# Fitting a helical minibinder to nucleoid-associated protein IME97_10130

The starting design was an 88-residue minibinder with two main helices, and the way it sat on its target could not be predicted with confidence. That target was the bacterial nucleoid-associated protein IME97_10130. All structures and binding changes described here were predicted by computation, not observed in experiments.

Target sequence: MDMNAIMRQAQEMQQKMSQVQEELAGKTVTASVGGGMVTATVNGKNELLSLQIEKEVIDPEDPAMLEDLVVSAVNEALRKAQAMAQSEMRKLTGGMNIPGLS

Starting binder sequence: SEEELERQIERAQASFAVLMEKRVELAEDGDAPIPGVVVVDEDDDDVTVSFPPDATEQEKMDVLMDLANKALTRIIRLARQLLEAKAQ

Each candidate made one replacement in the working design, meaning the best design up to that point, and was compared with it.

## The binder helices and the ends of the target chain

The first candidate, V24A in binder helix 1, was computed to be neutral. Neither version settled into a reliable position on the target, so there were no contacts to interpret. The starting design stayed in place.

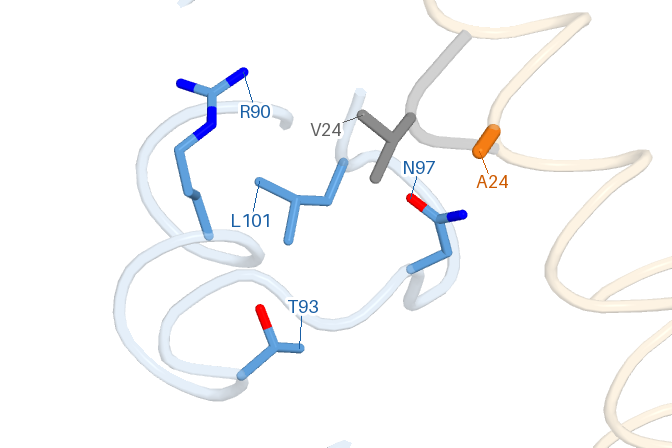
V24A is shown with the old side chain in gray, the new one in orange, and target Arg90, Thr93, Asn97 and Leu101 in blue. The close-ups each come from a single predicted structure, whose polar contacts are dashed; the text follows the consensus of the predictions, so the two can differ.

L82V, in helix 2, was expected to enhance affinity greatly, and this candidate became the working design. The binder now had a defined placement, with its Val82 resting against target Met3. Valine is hydrophobic like leaucine but shorter, which may have let the helix fit better beside that methionine. Without a reliable earlier structure, this remained an inference.

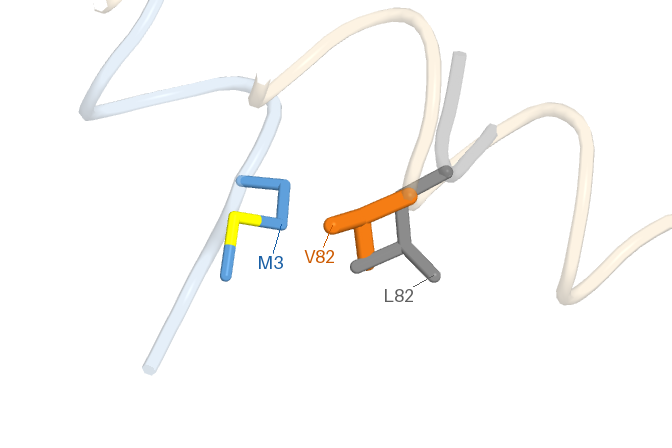
L82V is shown beside target Met3.

E10G left predicted affinity about the same and was not kept. Binder Glu10 had lain against target Met1, whereas glycine made no consistent contact. Elsewhere, binder Gln13 reached target Leu101 and binder Leu72 reached target Pro99, possibly offsetting the loss.

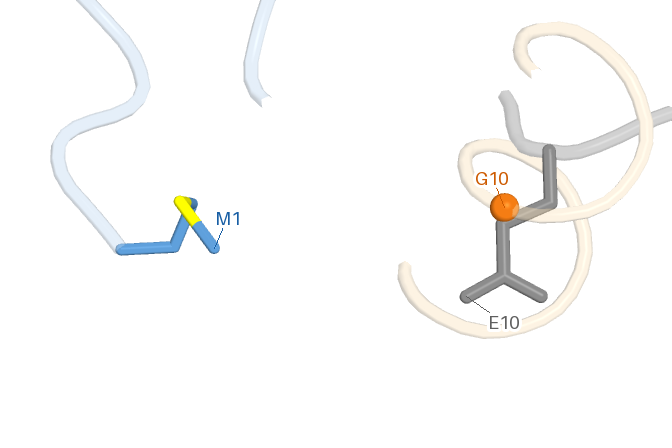
E10G is shown with target Met1.

For A17V, the computed effect was negligible, so Ala17 stayed. Both side chains met target Ile98, suggesting that the extra hydrophobic bulk added little to an existing contact. Binder Arg80 also lost touch with target Met7.

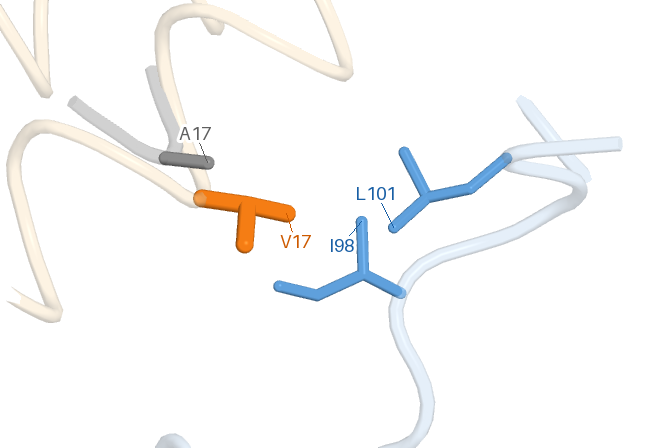
A17V appears with target Ile98 and Leu101.

## The target helix from Gln82 to Thr93

V24T was computed to be neither favorable nor unfavorable, and was set aside. In the working design, Val24 leaned on target Arg90, while the similarly shaped but more polar threonine found no lasting partner. That contact therefore seemed to contribute little.

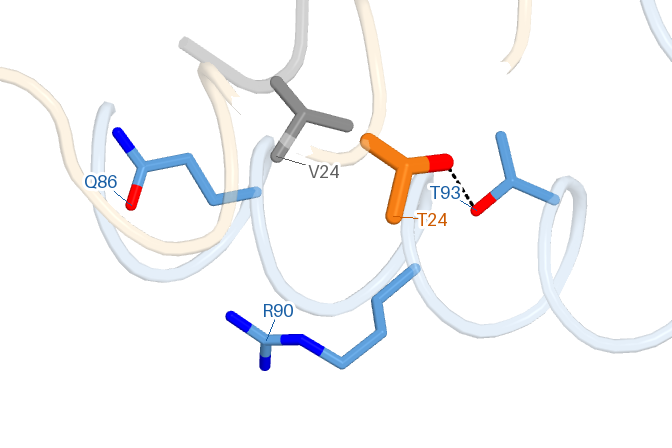
V24T is shown with target Gln86, Arg90 and Thr93.

E57F, in helix 2, was computed to be favorable and was carried forward. Binder Glu57 had hydrogen-bonded to target Gln82; the phenylalanine instead lay across target Gln82, Ala85 and Gln86. Glutamine has a polar tip but a hydrocarbon stem, so these residues plausibly offered the ring a nonpolar shelf.

The wider interface also shifted. Binder Ala27 gained a backbone hydrogen bond with target Gln86, and binder Ile9 and Met61 met target Met1 and Met89, respectively. Binder Arg80 left target Met7, and binder Leu83 left target Asn4. The benefit may thus have extended beyond the ring's own contacts.

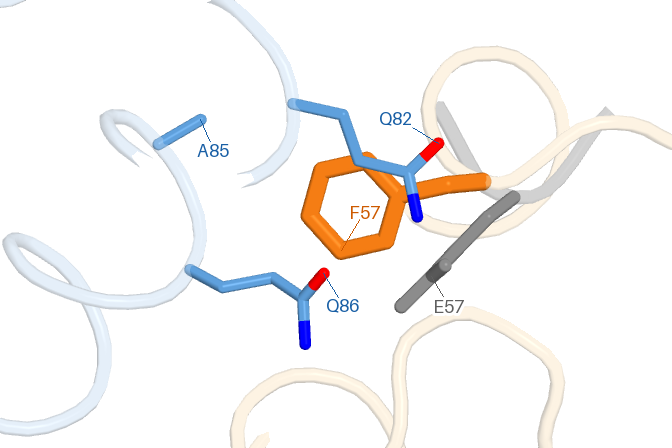
E57F is shown with target Gln82, Ala85 and Gln86, with the old binder laid onto the new pose.

V24A, tried again on this background, was expected to enhance affinity and joined the working design. Neither Val24 nor Ala24 held a consistent target contact here, and binder Ile9 lost target Met1, so the contacts did not explain the gain. The same replacement had been neutral in the starting design, showing that a predicted effect can depend on the rest of the sequence.

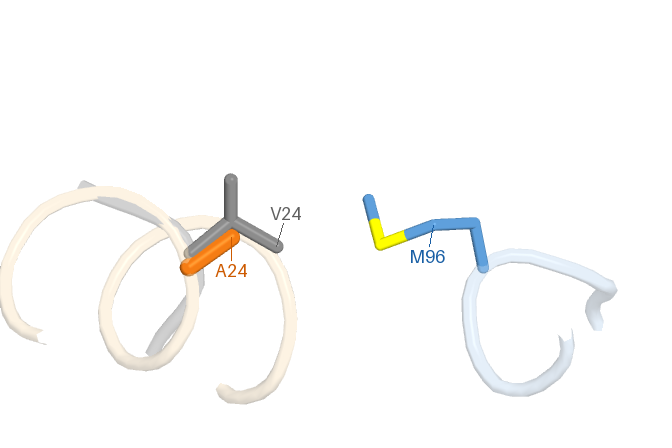
V24A is shown with target Met96.

With R23V, the computed change was favorable, and valine was retained. Binder Arg23 had hydrogen-bonded to the backbone of target Met89 and rested on target Leu92; Val23 sat against target Thr93. Binder Met20 gained target Met96 and Ile98, and binder Ala27 gained target Arg90, while binder Phe16 and Leu72 both left target Pro99. A compact nonpolar side chain may have suited this largely hydrophobic patch better than a long charged one, even at the cost of a hydrogen bond.

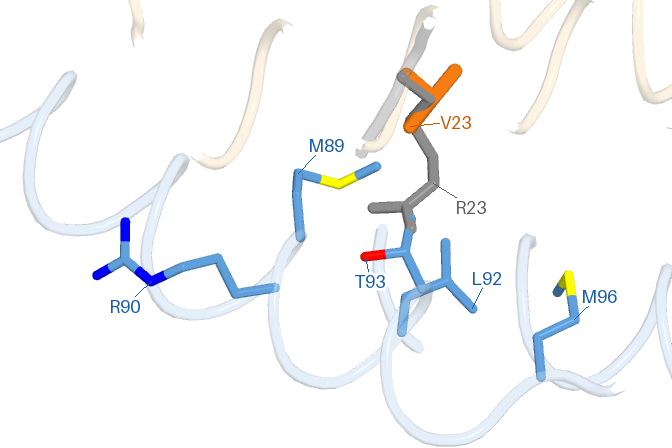
R23V appears among target Met89, Arg90, Leu92, Thr93 and Met96.

## Around the target's amino terminus and Thr93

E6W made no appreciable difference to expected affinity and was dropped. Binder Glu6 had touched target Met1 and Met3, whereas tryptophan touched Met3 and Ile6. Binder Glu10 also lost target Met1, and binder Ala17 lost target Leu101. The large ring apparently redistributed the packing without improving it.

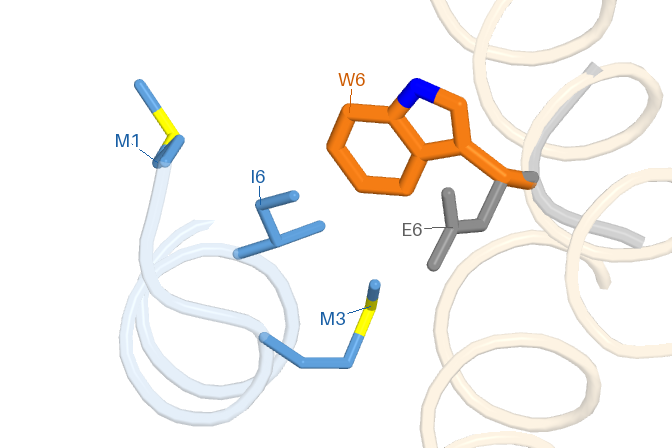
E6W is shown with target Met1, Met3 and Ile6.

A24N was computed to be neutral, leaving alanine in place. In the current working design, Ala24 lay against target Thr93; asparagine kept that contact and added a hydrogen bond to it. Polar groups give up bonds to water when they pair, which may be why the new bond brought no net benefit.

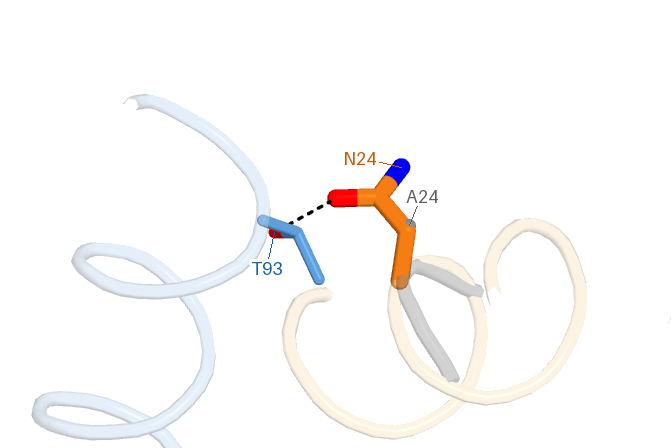
A24N is shown beside target Thr93.

Predicted affinity was essentially unchanged by E10D, which was not adopted. Aspartate preserved the negative charge and, although shorter, still reached target Met1. Together with the earlier glycine result, this suggested that little depended on the binder's side chain at position 10.

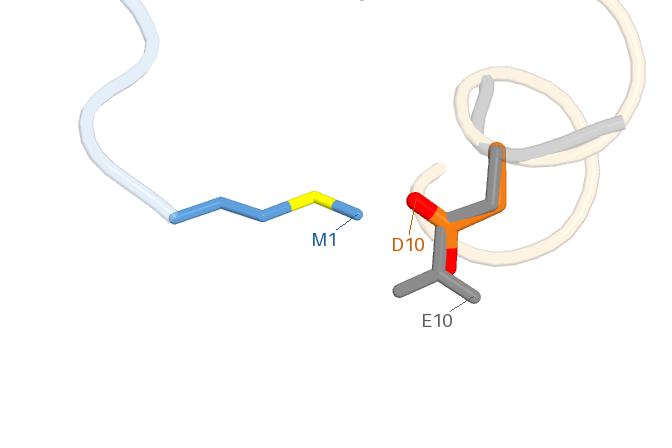
E10D appears with target Met1.

A79L was expected neither to enhance nor to reduce affinity, so Ala79 remained. Leucine kept alanine's contacts with target Met3 and Met7 and added Ile6. Binder Gln13 gained a hydrogen bond to the backbone of target Pro99 and contact with Leu101, while binder Phe16 met target Met96. However, binder Ile9, Glu10 and Ala17 parted from target Met3, Met1 and Leu101, respectively, so gains and losses may have canceled.

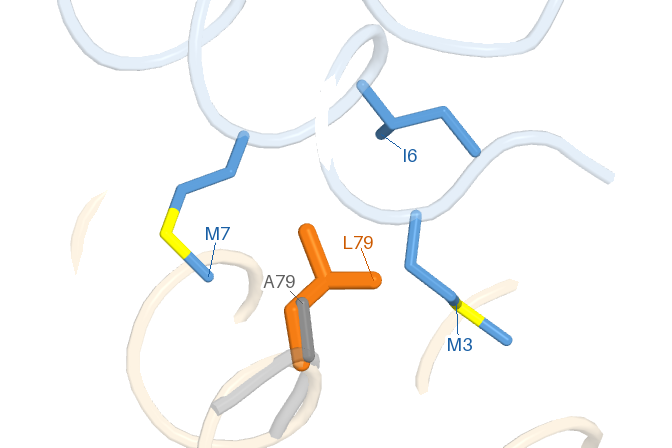
A79L is shown with target Met3, Ile6 and Met7.

## The binder loop and the middle of the interface

D29L, in the loop after helix 1, had little computed effect and was left behind. Aspartate and leucine each only grazed target Gln86, and binder Glu28 lost its contact with target Arg90. A hydrophobic side chain generally helps when it becomes buried, and this position probably offered too little cover.

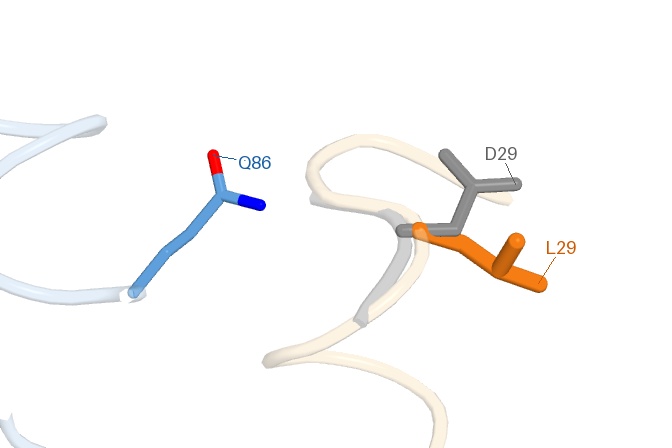
D29L is shown near target Gln86.

A68R, in helix 2, was computed to be unfavorable and was rejected. Binder Ala68 had only brushed target Met17, while arginine extended to target Met96. Binder Gln13 gained target Ile98 and a hydrogen bond to the backbone of Pro99, which binder Phe16 also contacted. Meanwhile, binder Glu6, Ala17 and Met20 lost target Met1, Leu101 and Ile98, respectively. A likely reading was that a bulky charge fitted poorly among methionines and disturbed the surrounding packing.

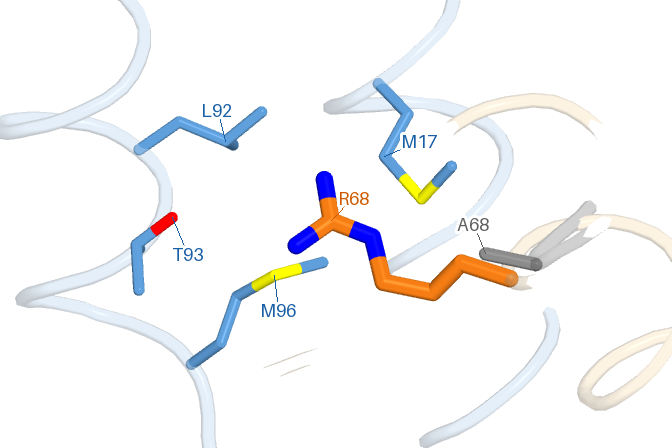
A68R appears with target Met17, Leu92, Thr93 and Met96.

E28D left expected affinity about where it was, and Glu28 was kept. The glutamate had rested against target Arg90, whereas the shorter aspartate merely skimmed Gln86 and Arg90. Close packing at this end of helix 1 seemed dispensable, at least with the charge preserved.

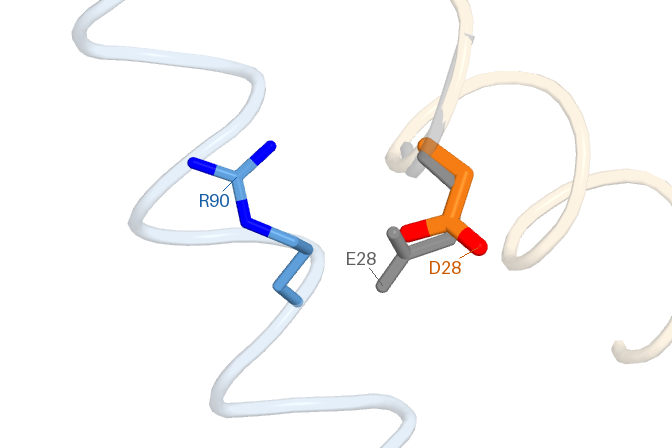
E28D is shown with target Arg90.

## The target helix from Met7 to Gln14

The computation rated T73Y as neutral, and it was not taken forward. Binder Thr73 had hydrogen-bonded to target Gln14, which tyrosine scarcely contacted. Binder Asn69 also lost its backbone hydrogen bond with Gln14, and binder Ala17 lost target Leu101. The contacts did not show why these losses were tolerated, though the bonds may have contributed little.

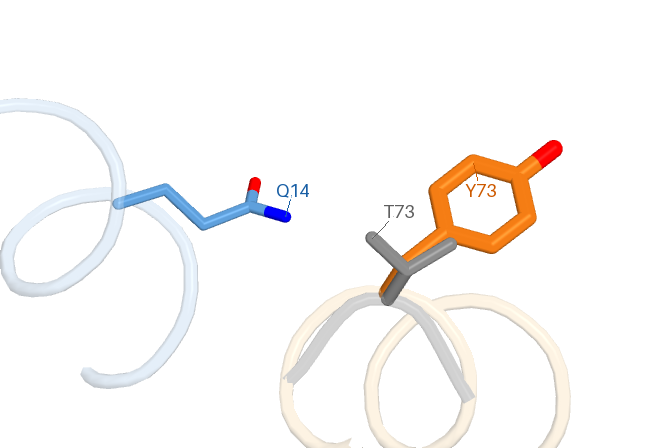
T73Y is shown beside target Gln14.

I76W produced no clear change in predicted affinity, so isoleucine stayed. Binder Ile76 had fitted against target Met7, Ala10 and Gln11; tryptophan kept Met7 and Gln11 but lost Ala10. The site appeared to accommodate a larger hydrophobic group without rewarding it.

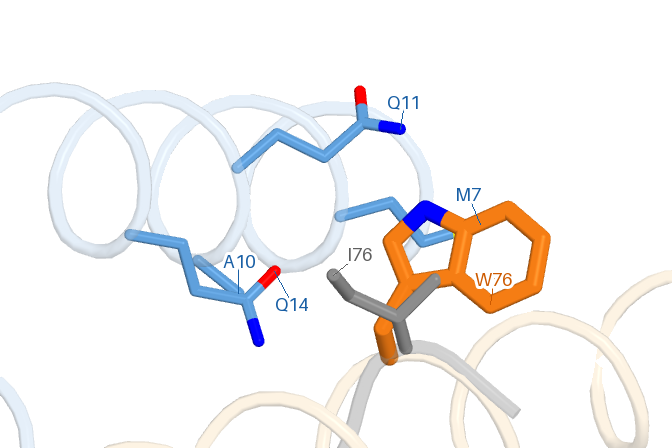
I76W appears with target Met7, Ala10, Gln11 and Gln14.

## Target Thr93 and the loop beyond it

M20E was computed to be about equal to the working design and was not retained. Binder Met20 had contacted target Met96 and Ile98, while glutamate kept only Met96. Binder Phe16 gained target Met96 and Pro99, and binder Gln13 hydrogen-bonded to the Pro99 backbone, although binder Glu6 and Ala17 lost target Met1 and Leu101, respectively. The target loop may have adjusted enough to compensate for a charge beside its hydrophobic residues.

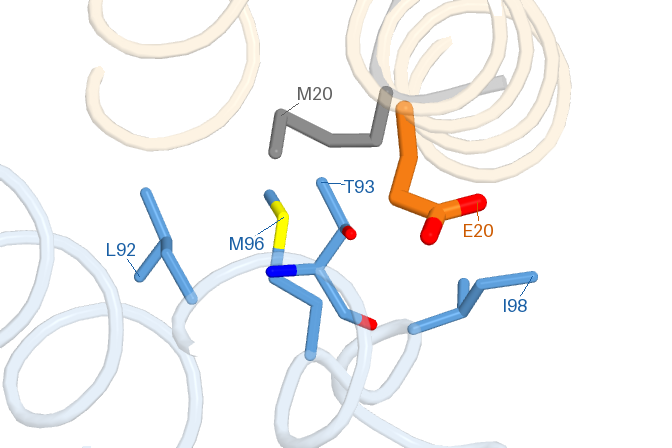
M20E is shown with target Leu92, Thr93, Met96 and Ile98.

A24K was expected to leave affinity much the same, and Ala24 remained. Lysine lay against target Thr93, as alanine had. Since asparagine was also tolerated, small size alone could not account for alanine's earlier advantage over valine.

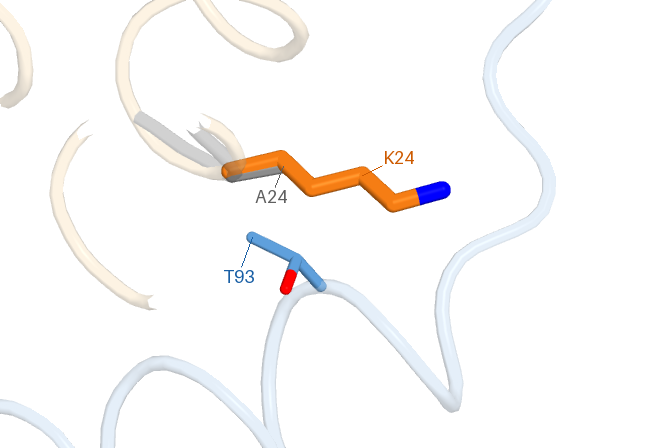
A24K is shown beside target Thr93.

## The whole interface

The best design overall carried R23V+V24A+E57F+L82V. It was computed to be far more favorable than the start, and its interface was predicted with confidence.

Final binder sequence: SEEELERQIERAQASFAVLMEKVAELAEDGDAPIPGVVVVDEDDDDVTVSFPPDATFQEKMDVLMDLANKALTRIIRLARQVLEAKAQ

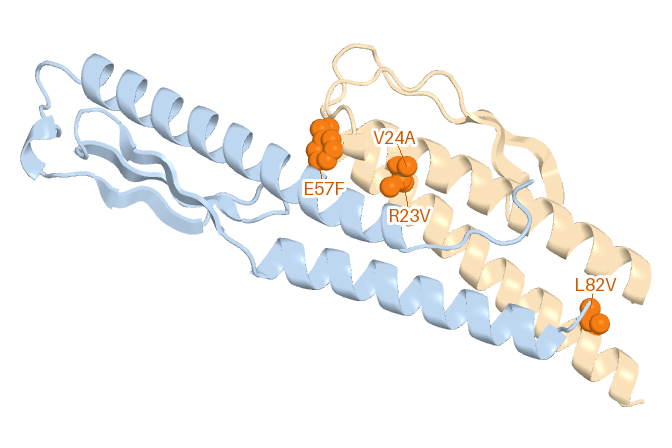
The final complex is shown with the target in pale blue, the binder in pale orange, and side chains that differ from the start as orange spheres.

The predictions favored a largely nonpolar binder face against this methionine-rich target. On helix 2, binder Leu72, Ile76, Ala79, Val82 and Leu83 followed the target from Gln14 back to Met3, while binder Met61 and Met65 met target Met89. On helix 1, binder Ile9 touched target Met3 and Ile6, and binder Phe16, Ala17 and Met20 engaged the target loop containing Met96, Ile98 and Leu101. Polar contacts included a salt bridge from binder Asp62 to target Lys45, whose importance was untested, and hydrogen bonds from binder Asn69 and Thr73 to target Gln14.

The clearest predicted preferences in the binder were for compact hydrophobic side chains at position 82, beside target Met3, and position 23, beside target Thr93, and for an aromatic ring at position 57, over target Gln82, Ala85 and Gln86. At position 24, alanine was favored over valine once Val82 and Phe57 were present, and asparagine or lysine later served about as well.

Extra bulk at binder positions 6, 17, 73, 76 and 79 brought no predicted gain, nor did an added hydrogen bond at position 24. The replacement to avoid was arginine at position 68, where the predictions favored a small, uncharged alanine facing the target's methionines.